# Mutating a minibinder against the ribonuclease P protein component

The target, ribonuclease P protein component from Phycisphaerae: MLFSRKARLTSKDDFARMFSEGTRKKSGPLLVYRRENELDRARLGLSVPKRVGNAVVRNLIKRRCREAFRALQHDLPGLDIMVTVRFHSPLPMESYKKLIVDGISK

The starting minibinder: QSARLQLALAFLRDILSFITGDEKAAAEKIEKLASGEIPFDVVRAEIMGGDADDDDDDDDDDDAMSDFMRYAQYEYLNQ

Backbone model:
Amino acid sequence: MLFSRKARLTSKDDFARMFSEGTRKKSGPLLVYRRENELDRARLGLSVPKRVGNAVVRNLIKRRCREAFRALQHDLPGLDIMVTVRFHSPLPMESYKKLIVDGISK
Amino acid sequence: QSARLQLALAFLRDILSFITGDEKAAAEKIEKLASGEIPFDVVRAEIMGGDADDDDDDDDDDDAMSDFMRYAQYEYLNQ
Repeated sequence: MLFSRKARLTSKDDFARMFSEGTRKKSGPLLVYRRENELDRARLGLSVPKRVGNAVVRNLIKRRCREAFRALQHDLPGLDIMVTVRFHSPLPMESYKKLIVDGISK
Repeated sequence: QSARLQLALAFLRDILSFITGDEKAAAEKIEKLASGEIPFDVVRAEIMGGDADDDDDDDDDDDAMSDFMRYAQYEYLNQ
């Protein structure tokens, strides 16, 4: 029996379940997708498209979202959390923290 | 097209629809991707917004969105 997480991740059926079994939720200007992973730790994926603003604005949003995630990470199970933002004015880090918590809730 | 590719394309369409606010335009762009009219990198660039590394997450270099995009591209190239 293979016990390697990499071996299970190469299964075509496992990849299909990754795309079909995750849940998504809008949380203010965030689209938050969550999917249980097999890594025993949470991971953040982040998408801040060019239409959100110039590089300064986008980098500020990215930094604040990453800081918010780091504040949550140790309390989370093995989840892949993918955050996509739409156009909005940058928020304080604590606001992104609350939005992410809402986005991963049921 | 395989069932796995169709799921990946639906995921990409959902993201595009959210960021643009235009479900019809998102669907049209994914149709062009599926037909080969536009390359996968066009869709990736729109969703990812370029390189995201401006501060440093050195102690955590995993990226769930990059993994999903890598898988989607794999399915697209192996159709």

All structures and binding effects described here were predicted by computer, and none was measured in an experiment.

## Step 1: F18Y/G49I/F68I/Y71M

Binder Phe18, in helix 1, lay against the target's Lys26, Pro29 to Leu31 and Thr84 to Arg86. In helix 4, Phe68 and Tyr71 met target Phe19 and Phe15, respectively, while loop residue Gly49 only grazed the target.

The result was a predicted loss. Tyr18 added hydrogen bonds to the target's backbone but left its Val85, and Ile68 and Met71 found additional hydrophobic partners. Burying a hydroxyl may have been costly, though no mutation was isolated. Only gains were carried forward, so the start remained the working design.

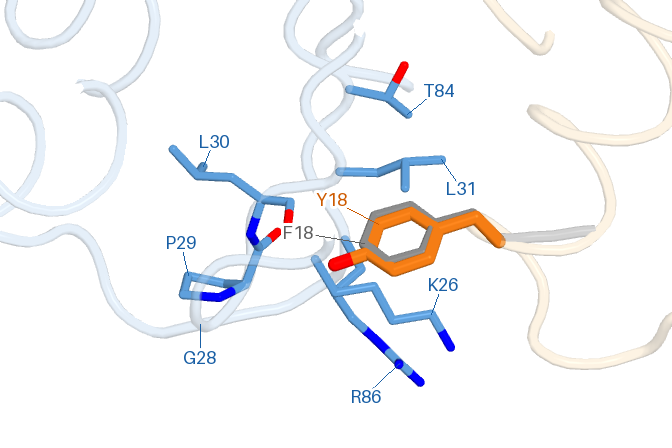
F18Y near target Lys26, Pro29 and Leu30, with the old side chain gray, the new one orange and target residues blue. In every panel, a dashed line is a polar contact in that particular model; only those that persist from model to model count as bonds in the text.

## Step 2: E46L/F68M

Glu46, in the binder's helix 3, formed a salt bridge with target Arg51, and Phe68 rested on target Phe19.

Computed binding held steady. Leu46 gave up the salt bridge, while Met68 spread across target Phe15, Met18, Phe19 and Met82. Flexible methionine apparently suited this greasy patch, although opposing effects could have cancelled.

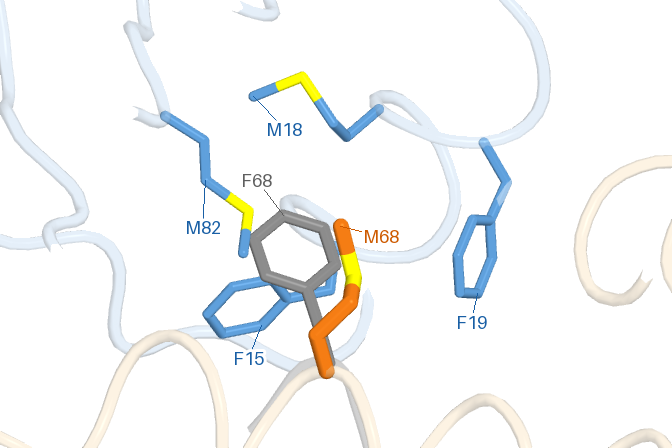
F68M among target Phe15, Met18, Phe19 and Met82, with the old binder overlaid on the new pose.

## Step 3: F18L/E46K

This step shrank binder Phe18, the ring beside target Leu30 and Leu31, and reversed the charge of Glu46, the partner of target Arg51.

Computed binding went down sharply, and the binder could not be placed reliably. There were no new contacts to inspect, but lost packing and repulsion from target Arg51 were plausible causes.

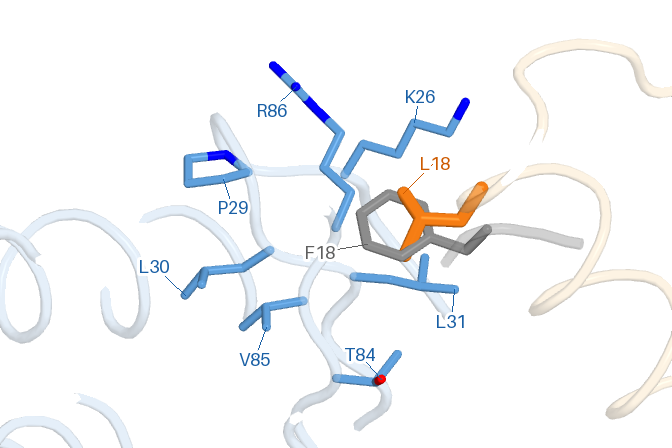
F18L with target Lys26, Leu30, Leu31 and Arg86.

## Step 4: L7Q/I47L

Leu7 in helix 1 touched target Ala16 and Ser20, and Ile47 in helix 3 used its backbone to hydrogen-bond to target Ser47.

The variant matched the working design in silico. Gln7 leaned on target Phe19 and Ser20, while Leu47 merely brushed target Pro49 and Lys50. Neither original side chain seemed essential.

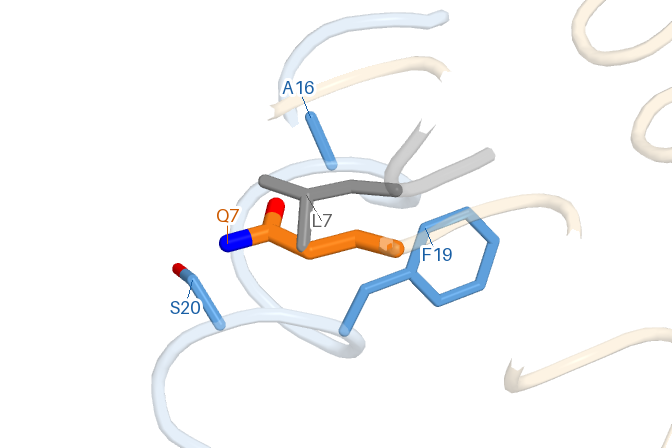
L7Q beside target Ala16, Phe19 and Ser20.

## Step 5: F18L/T20V

Leucine again replaced the broadly packed binder Phe18, now alongside a mutation of nearby Thr20, which touched target Arg51.

This design was predicted to bind more weakly. Leu18 no longer reached target Pro29, Leu30 or Val85, and Val20 scarcely met target Arg51. Leucine was probably too small for the ring's site. The steeper loss in step 3 hinted that E46K had added its own penalty.

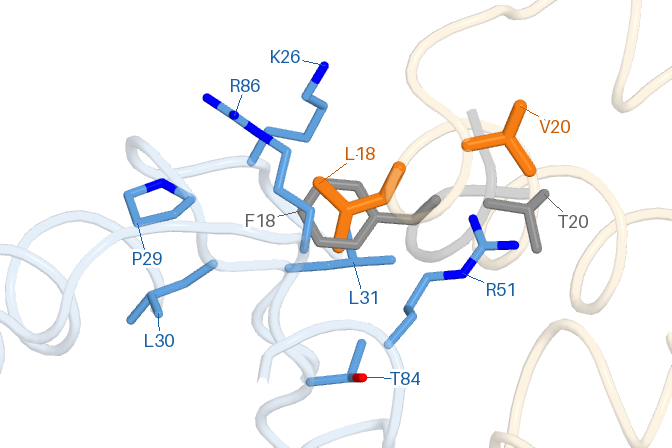
F18L/T20V with target Lys26, Leu31, Arg51 and Arg86.

## Step 6: F11L/A52S

Phe11 in helix 1 sat against target Phe19, Tyr33 and Met82. The binder's loop residue Ala52 had no lasting target contact.

Predicted binding was essentially unchanged. Leu11 kept target Phe19 and Tyr33 but lost Met82, suggesting that this position did not require an aromatic ring.

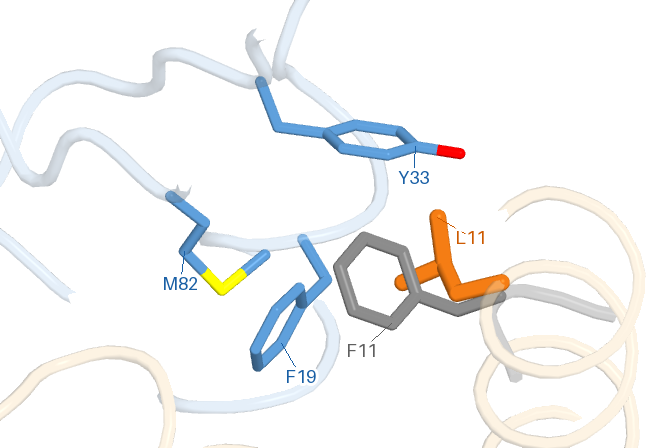
F11L beside target Phe19, Tyr33 and Met82.

## Step 7: I19V/D54A

Binder Ile19, in helix 1, contacted target Pro49, whereas Asp54 in the loop had no steady partner.

There was neither a predicted gain nor a loss. Val19 touched target Arg51 instead, perhaps an even trade, and Ala54 stayed free.

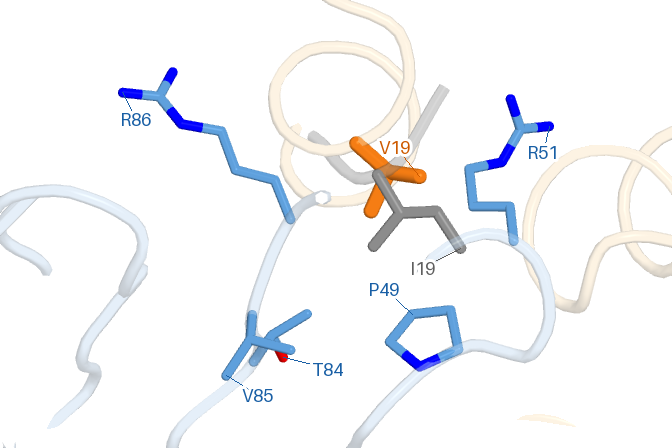
I19V near target Pro49, Arg51 and Thr84.

## Step 8: I15V/K29M

Ile15 in helix 1 only skimmed target Leu31 and Thr84, and Lys29 in helix 2 made no stable target contact.

The pair outperformed the working design in silico, and both mutations were kept. Val15 settled against target Tyr33, while Met29 remained unengaged. The binder shifted, adding hydrogen bonds from its Glu46, Met48 and Asp63 to target Arg51, Lys50 and Ser47, respectively. The smaller valine may have allowed this reseating, but it was not tested alone.

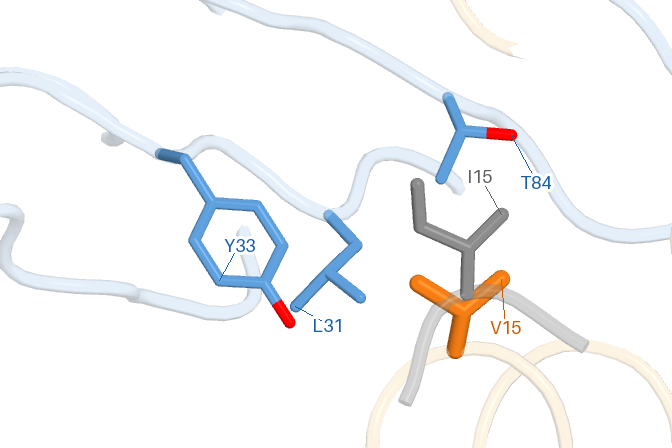
I15V with target Leu31, Tyr33 and Thr84.

## Step 9: F11H/I19V

In the new working design, Phe11 still met target Phe19, Tyr33 and Met82, and Ile19 lay against target Arg51.

Computed binding stayed about level. His11 hydrogen-bonded to the target's Tyr33 and Phe19 backbone but left its Met82, and Val19 made only glancing contacts. The polar bonds may have just offset the lost packing.

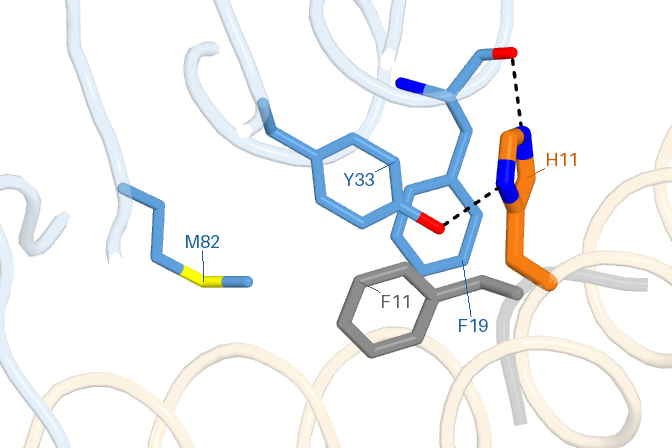
F11H beside target Phe19, Tyr33 and Met82.

## Step 10: D14N/F68D

Asp14 in helix 1 formed a salt bridge with target Arg24. Binder Phe68 now nestled among target Phe15, Met18, Phe19 and Met82.

A large predicted loss followed. In a shifted pose, Asn14 traded the salt bridge for a hydrogen bond. Asp68 paired with target Arg35 but still lay on target Phe19 and Met82, where stripping water from a charge was probably expensive.

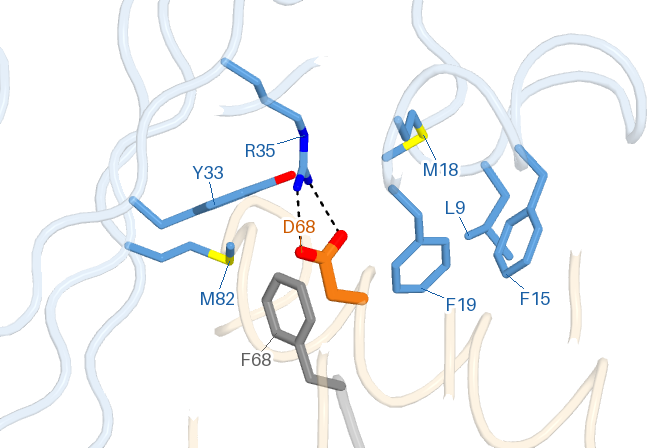
F68D among target Phe15, Phe19, Arg35 and Met82.

## Step 11: L7A/V15L/F18K/D57N

Binder Leu7 touched target Phe19 and Ser20, Val15 met target Tyr33, and Phe18 occupied the site around target Leu30. In the loop, Asp57 paired with target Arg58.

The variant underperformed badly in silico, with no trustworthy bound arrangement. One suspect was Lys18, which would have put a positive charge near target Lys26 and Arg86, but any of the mutations could have contributed.

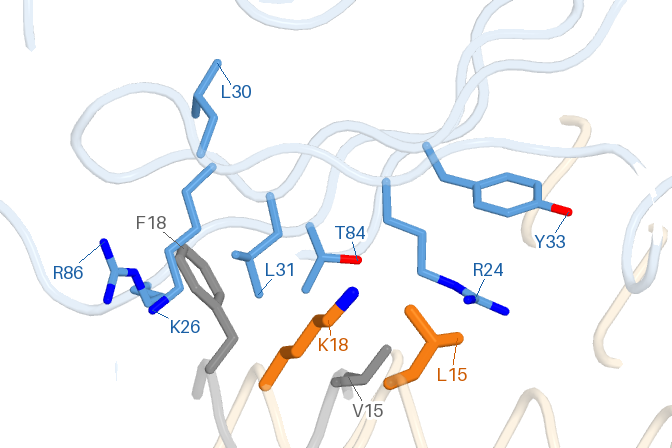
F18K/V15L with target Lys26, Leu31, Tyr33 and Arg86.

## Step 12: D14Y/M65Q/D67W/Y71W

Binder Asp14 paired with target Arg24. In helix 4, Met65 contacted target Ser47, Met82 and Thr84, Asp67 met target Phe15, and Tyr71 covered target Lys12, Phe15, Ala16 and Phe19.

Computed binding fell steeply. The new rings all found packing partners, but the salt bridge vanished and Gln65 kept only target Ser47. The pose moved and shed the hydrogen bonds gained in step 8, possibly because the added bulk unseated the binder.

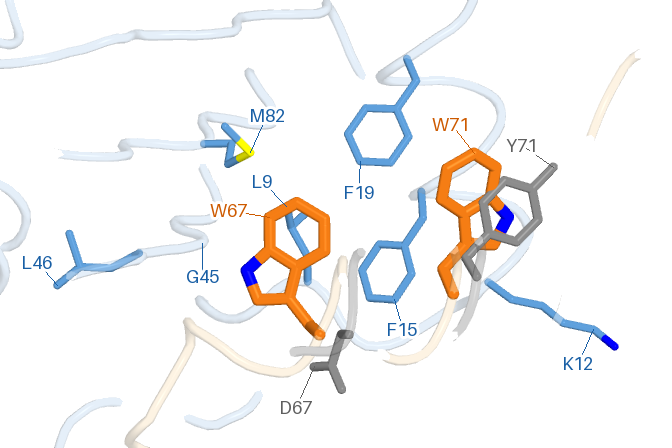
Y71W/D67W near target Leu9, Phe15, Phe19 and Met82.

## Step 13: V15E/I19M/M48S/D60K

Binder Val15 and Ile19 touched target Tyr33 and Arg51, respectively. Met48 in helix 3 bonded backbone to backbone with target Lys50, and loop residue Asp60 had no regular partner.

The design was predicted to bind more weakly. Glu15 hydrogen-bonded to target Tyr33 and Thr84, Met19 found new packing and Ser48 kept the backbone bond, but binder Asp63 lost target Ser47. That loss, or partial burial of the glutamate, may have outweighed the additions.

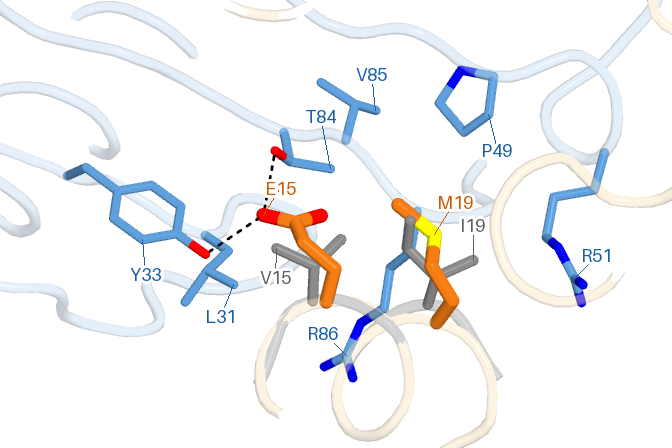
I19M/V15E with target Tyr33, Pro49, Thr84 and Arg86.

## Step 14: F11H/I19V/S35K/M69L

The step 9 mutations returned, replacing Phe11 on target Phe19, Tyr33 and Met82, and Ile19 on target Arg51. Also mutated were Ser35 in helix 2 and Met69 in helix 4, neither in steady contact with the target.

Computed binding went up, and all four mutations joined the working design. His11 repeated its hydrogen bonds and touched target Arg24, Val19 met target Pro49, and binder Ala72 reached target Phe19. The difference from step 9 lay in S35K/M69L, yet neither new residue engaged the target, so their contacts did not explain the gain.

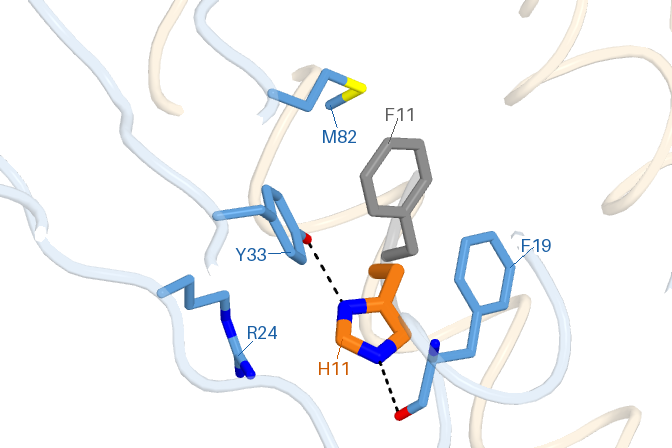
F11H with target Phe19, Arg24, Tyr33 and Met82.

## Step 15: H11E/F68I

Binder His11 hydrogen-bonded to the target's Tyr33 and Phe19 backbone, while Phe68 contacted target Phe15, Phe19, Tyr33 and Met82.

The predicted loss was large. Glu11 gained a salt bridge with target Arg24 but dropped the backbone bond, and Ile68 lost target Tyr33. Binder Ala8 and Ala72 also left target Phe19. Glutamate's lack of a side-chain hydrogen-bond donor and isoleucine's branched shape may both have mattered.

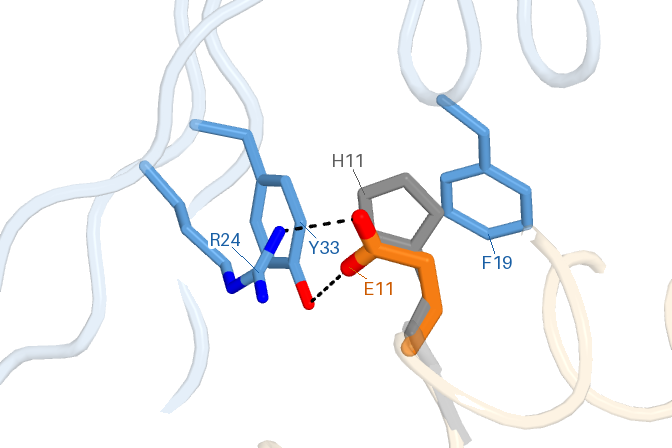
H11E beside target Phe19, Arg24 and Tyr33.

## Step 16: D67E/E75R

In helix 4, Asp67 formed a salt bridge with target Arg8 and touched target Thr10 and Phe15. Glu75, further along, had no consistent contact.

This variant was predicted to bind more tightly and became the working design. Glu67 retained only target Phe15, Arg75 lay against target Phe19, and binder His11 added a hydrogen bond to target Arg24. Arginine often sits well on aromatic rings, which may have helped, although the mutations were not separated.

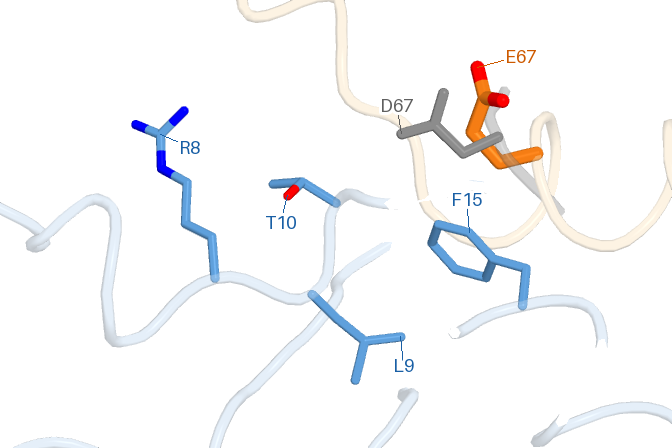
D67E near target Arg8, Thr10 and Phe15.

## Step 17: D14W/G49L/D54T/D56V

Binder Asp14 paired with target Arg24, and loop residues Asp54 and Asp56 now paired with target Arg58. Gly49 hovered by target Pro49 to Arg51.

Computed binding went far down. Trp14 reached target Arg24 and Lys26, and Leu49 met target Lys50, but Thr54 and Val56 disengaged. Although binder Asp55 took up target Arg58, removing so much negative charge opposite a basic surface was probably costly.

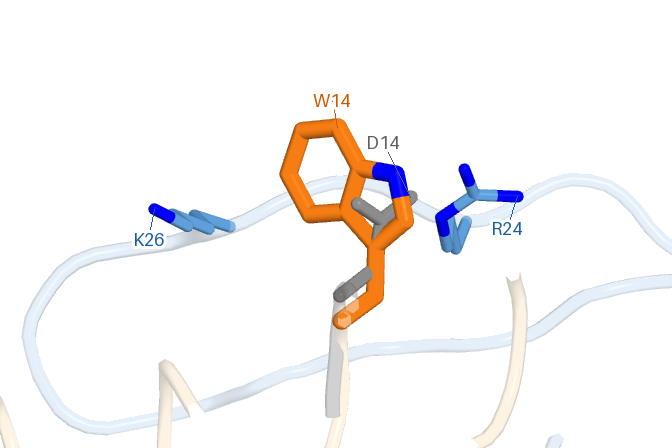
D14W beside target Arg24 and Lys26.

## Step 18: A8F/A34K

Ala8 in helix 1 sat against target Phe19, while Ala34 in helix 2 had no stable target contact.

In silico, the pair underperformed by a wide margin. Neither new side chain held onto the target, and binder Leu7 and Tyr71 also lost target Phe19. Most likely a phenyl ring did not fit where a methyl group had.

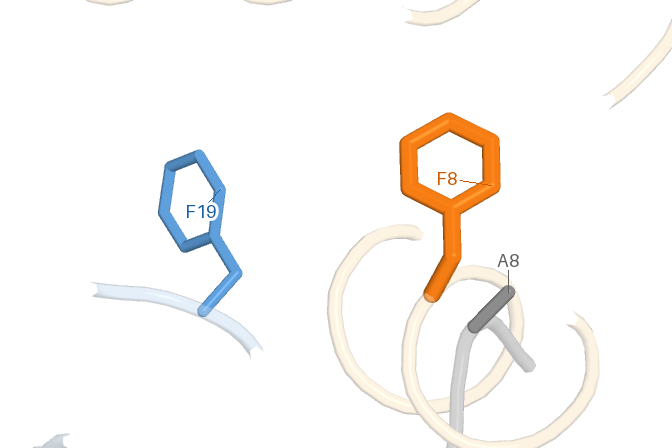
A8F with target Phe19.

## Step 19: T20L/G49T/A64L/F68K

Ala64 in helix 4 fitted against target Phe15, Gly45, Leu46 and Met82, bonding backbone to backbone with that leucine. Binder Phe68 met target Met18, Phe19, Tyr33 and Met82, while Thr20 and Gly49 made only faint contacts.

The design was predicted to bind much more weakly. The pose shifted, and although Leu20 and Thr49 gained packing, Leu64 kept only target Met82 and Lys68 lay among hydrophobic side chains. Crowding at position 64 and a buried charge at 68 were both likely contributors.

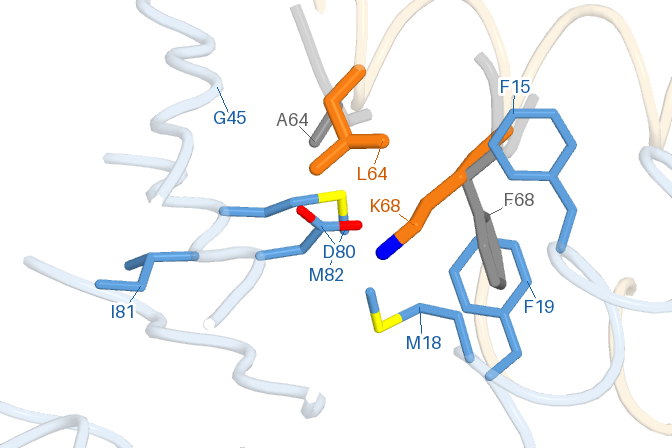
A64L/F68K near target Phe15, Phe19, Gly45 and Met82, with the old binder overlaid on the new pose.

## What this target wants from a binder

The best design came from step 16 and far outperformed the start in silico, with a confidently predicted interface. It carried F11H/I15V/I19V/K29M/S35K/D67E/M69L/E75R.

Its sequence: QSARLQLALAHLRDVLSFVTGDEKAAAEMIEKLAKGEIPFDVVRAEIMGGDADDDDDDDDDDDAMSEFLRYAQYRYLNQ

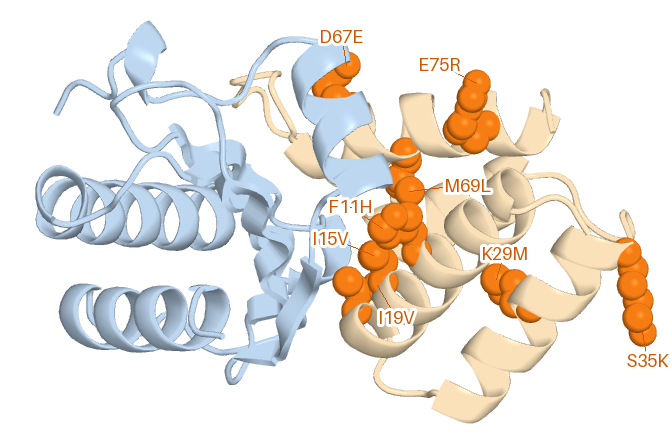
The final complex, with the target pale blue, the binder pale orange and side chains that differ from the start as orange spheres.

The predictions favored a binder that surrounded target Phe19 with helices 1 and 4, using Leu7, Ala8, His11, Phe68, Tyr71, Ala72 and Arg75. Because mutations always came in groups, each position's preference was inferred. Position 68 suited phenylalanine or methionine, and position 18, on its separate patch, did best with phenylalanine. Position 11 accepted phenylalanine, leucine or a hydrogen-bonding histidine. Small side chains were favored at the close approaches: alanine at 8 and 64, and valine at 15.

Around this core, the predictions favored acids facing the target's arginines: Asp14 for Arg24, Glu46 for Arg51, and the loop aspartates for Arg58. Backbone hydrogen bonds from binder Met48 and Ala64 completed the fit. The changes to avoid, going by computed binding, were charges at binder positions 18 and 68, glutamate at 11 or 15, bulk at 8 or 64, and the wholesale exchange of salt bridges for hydrophobic packing.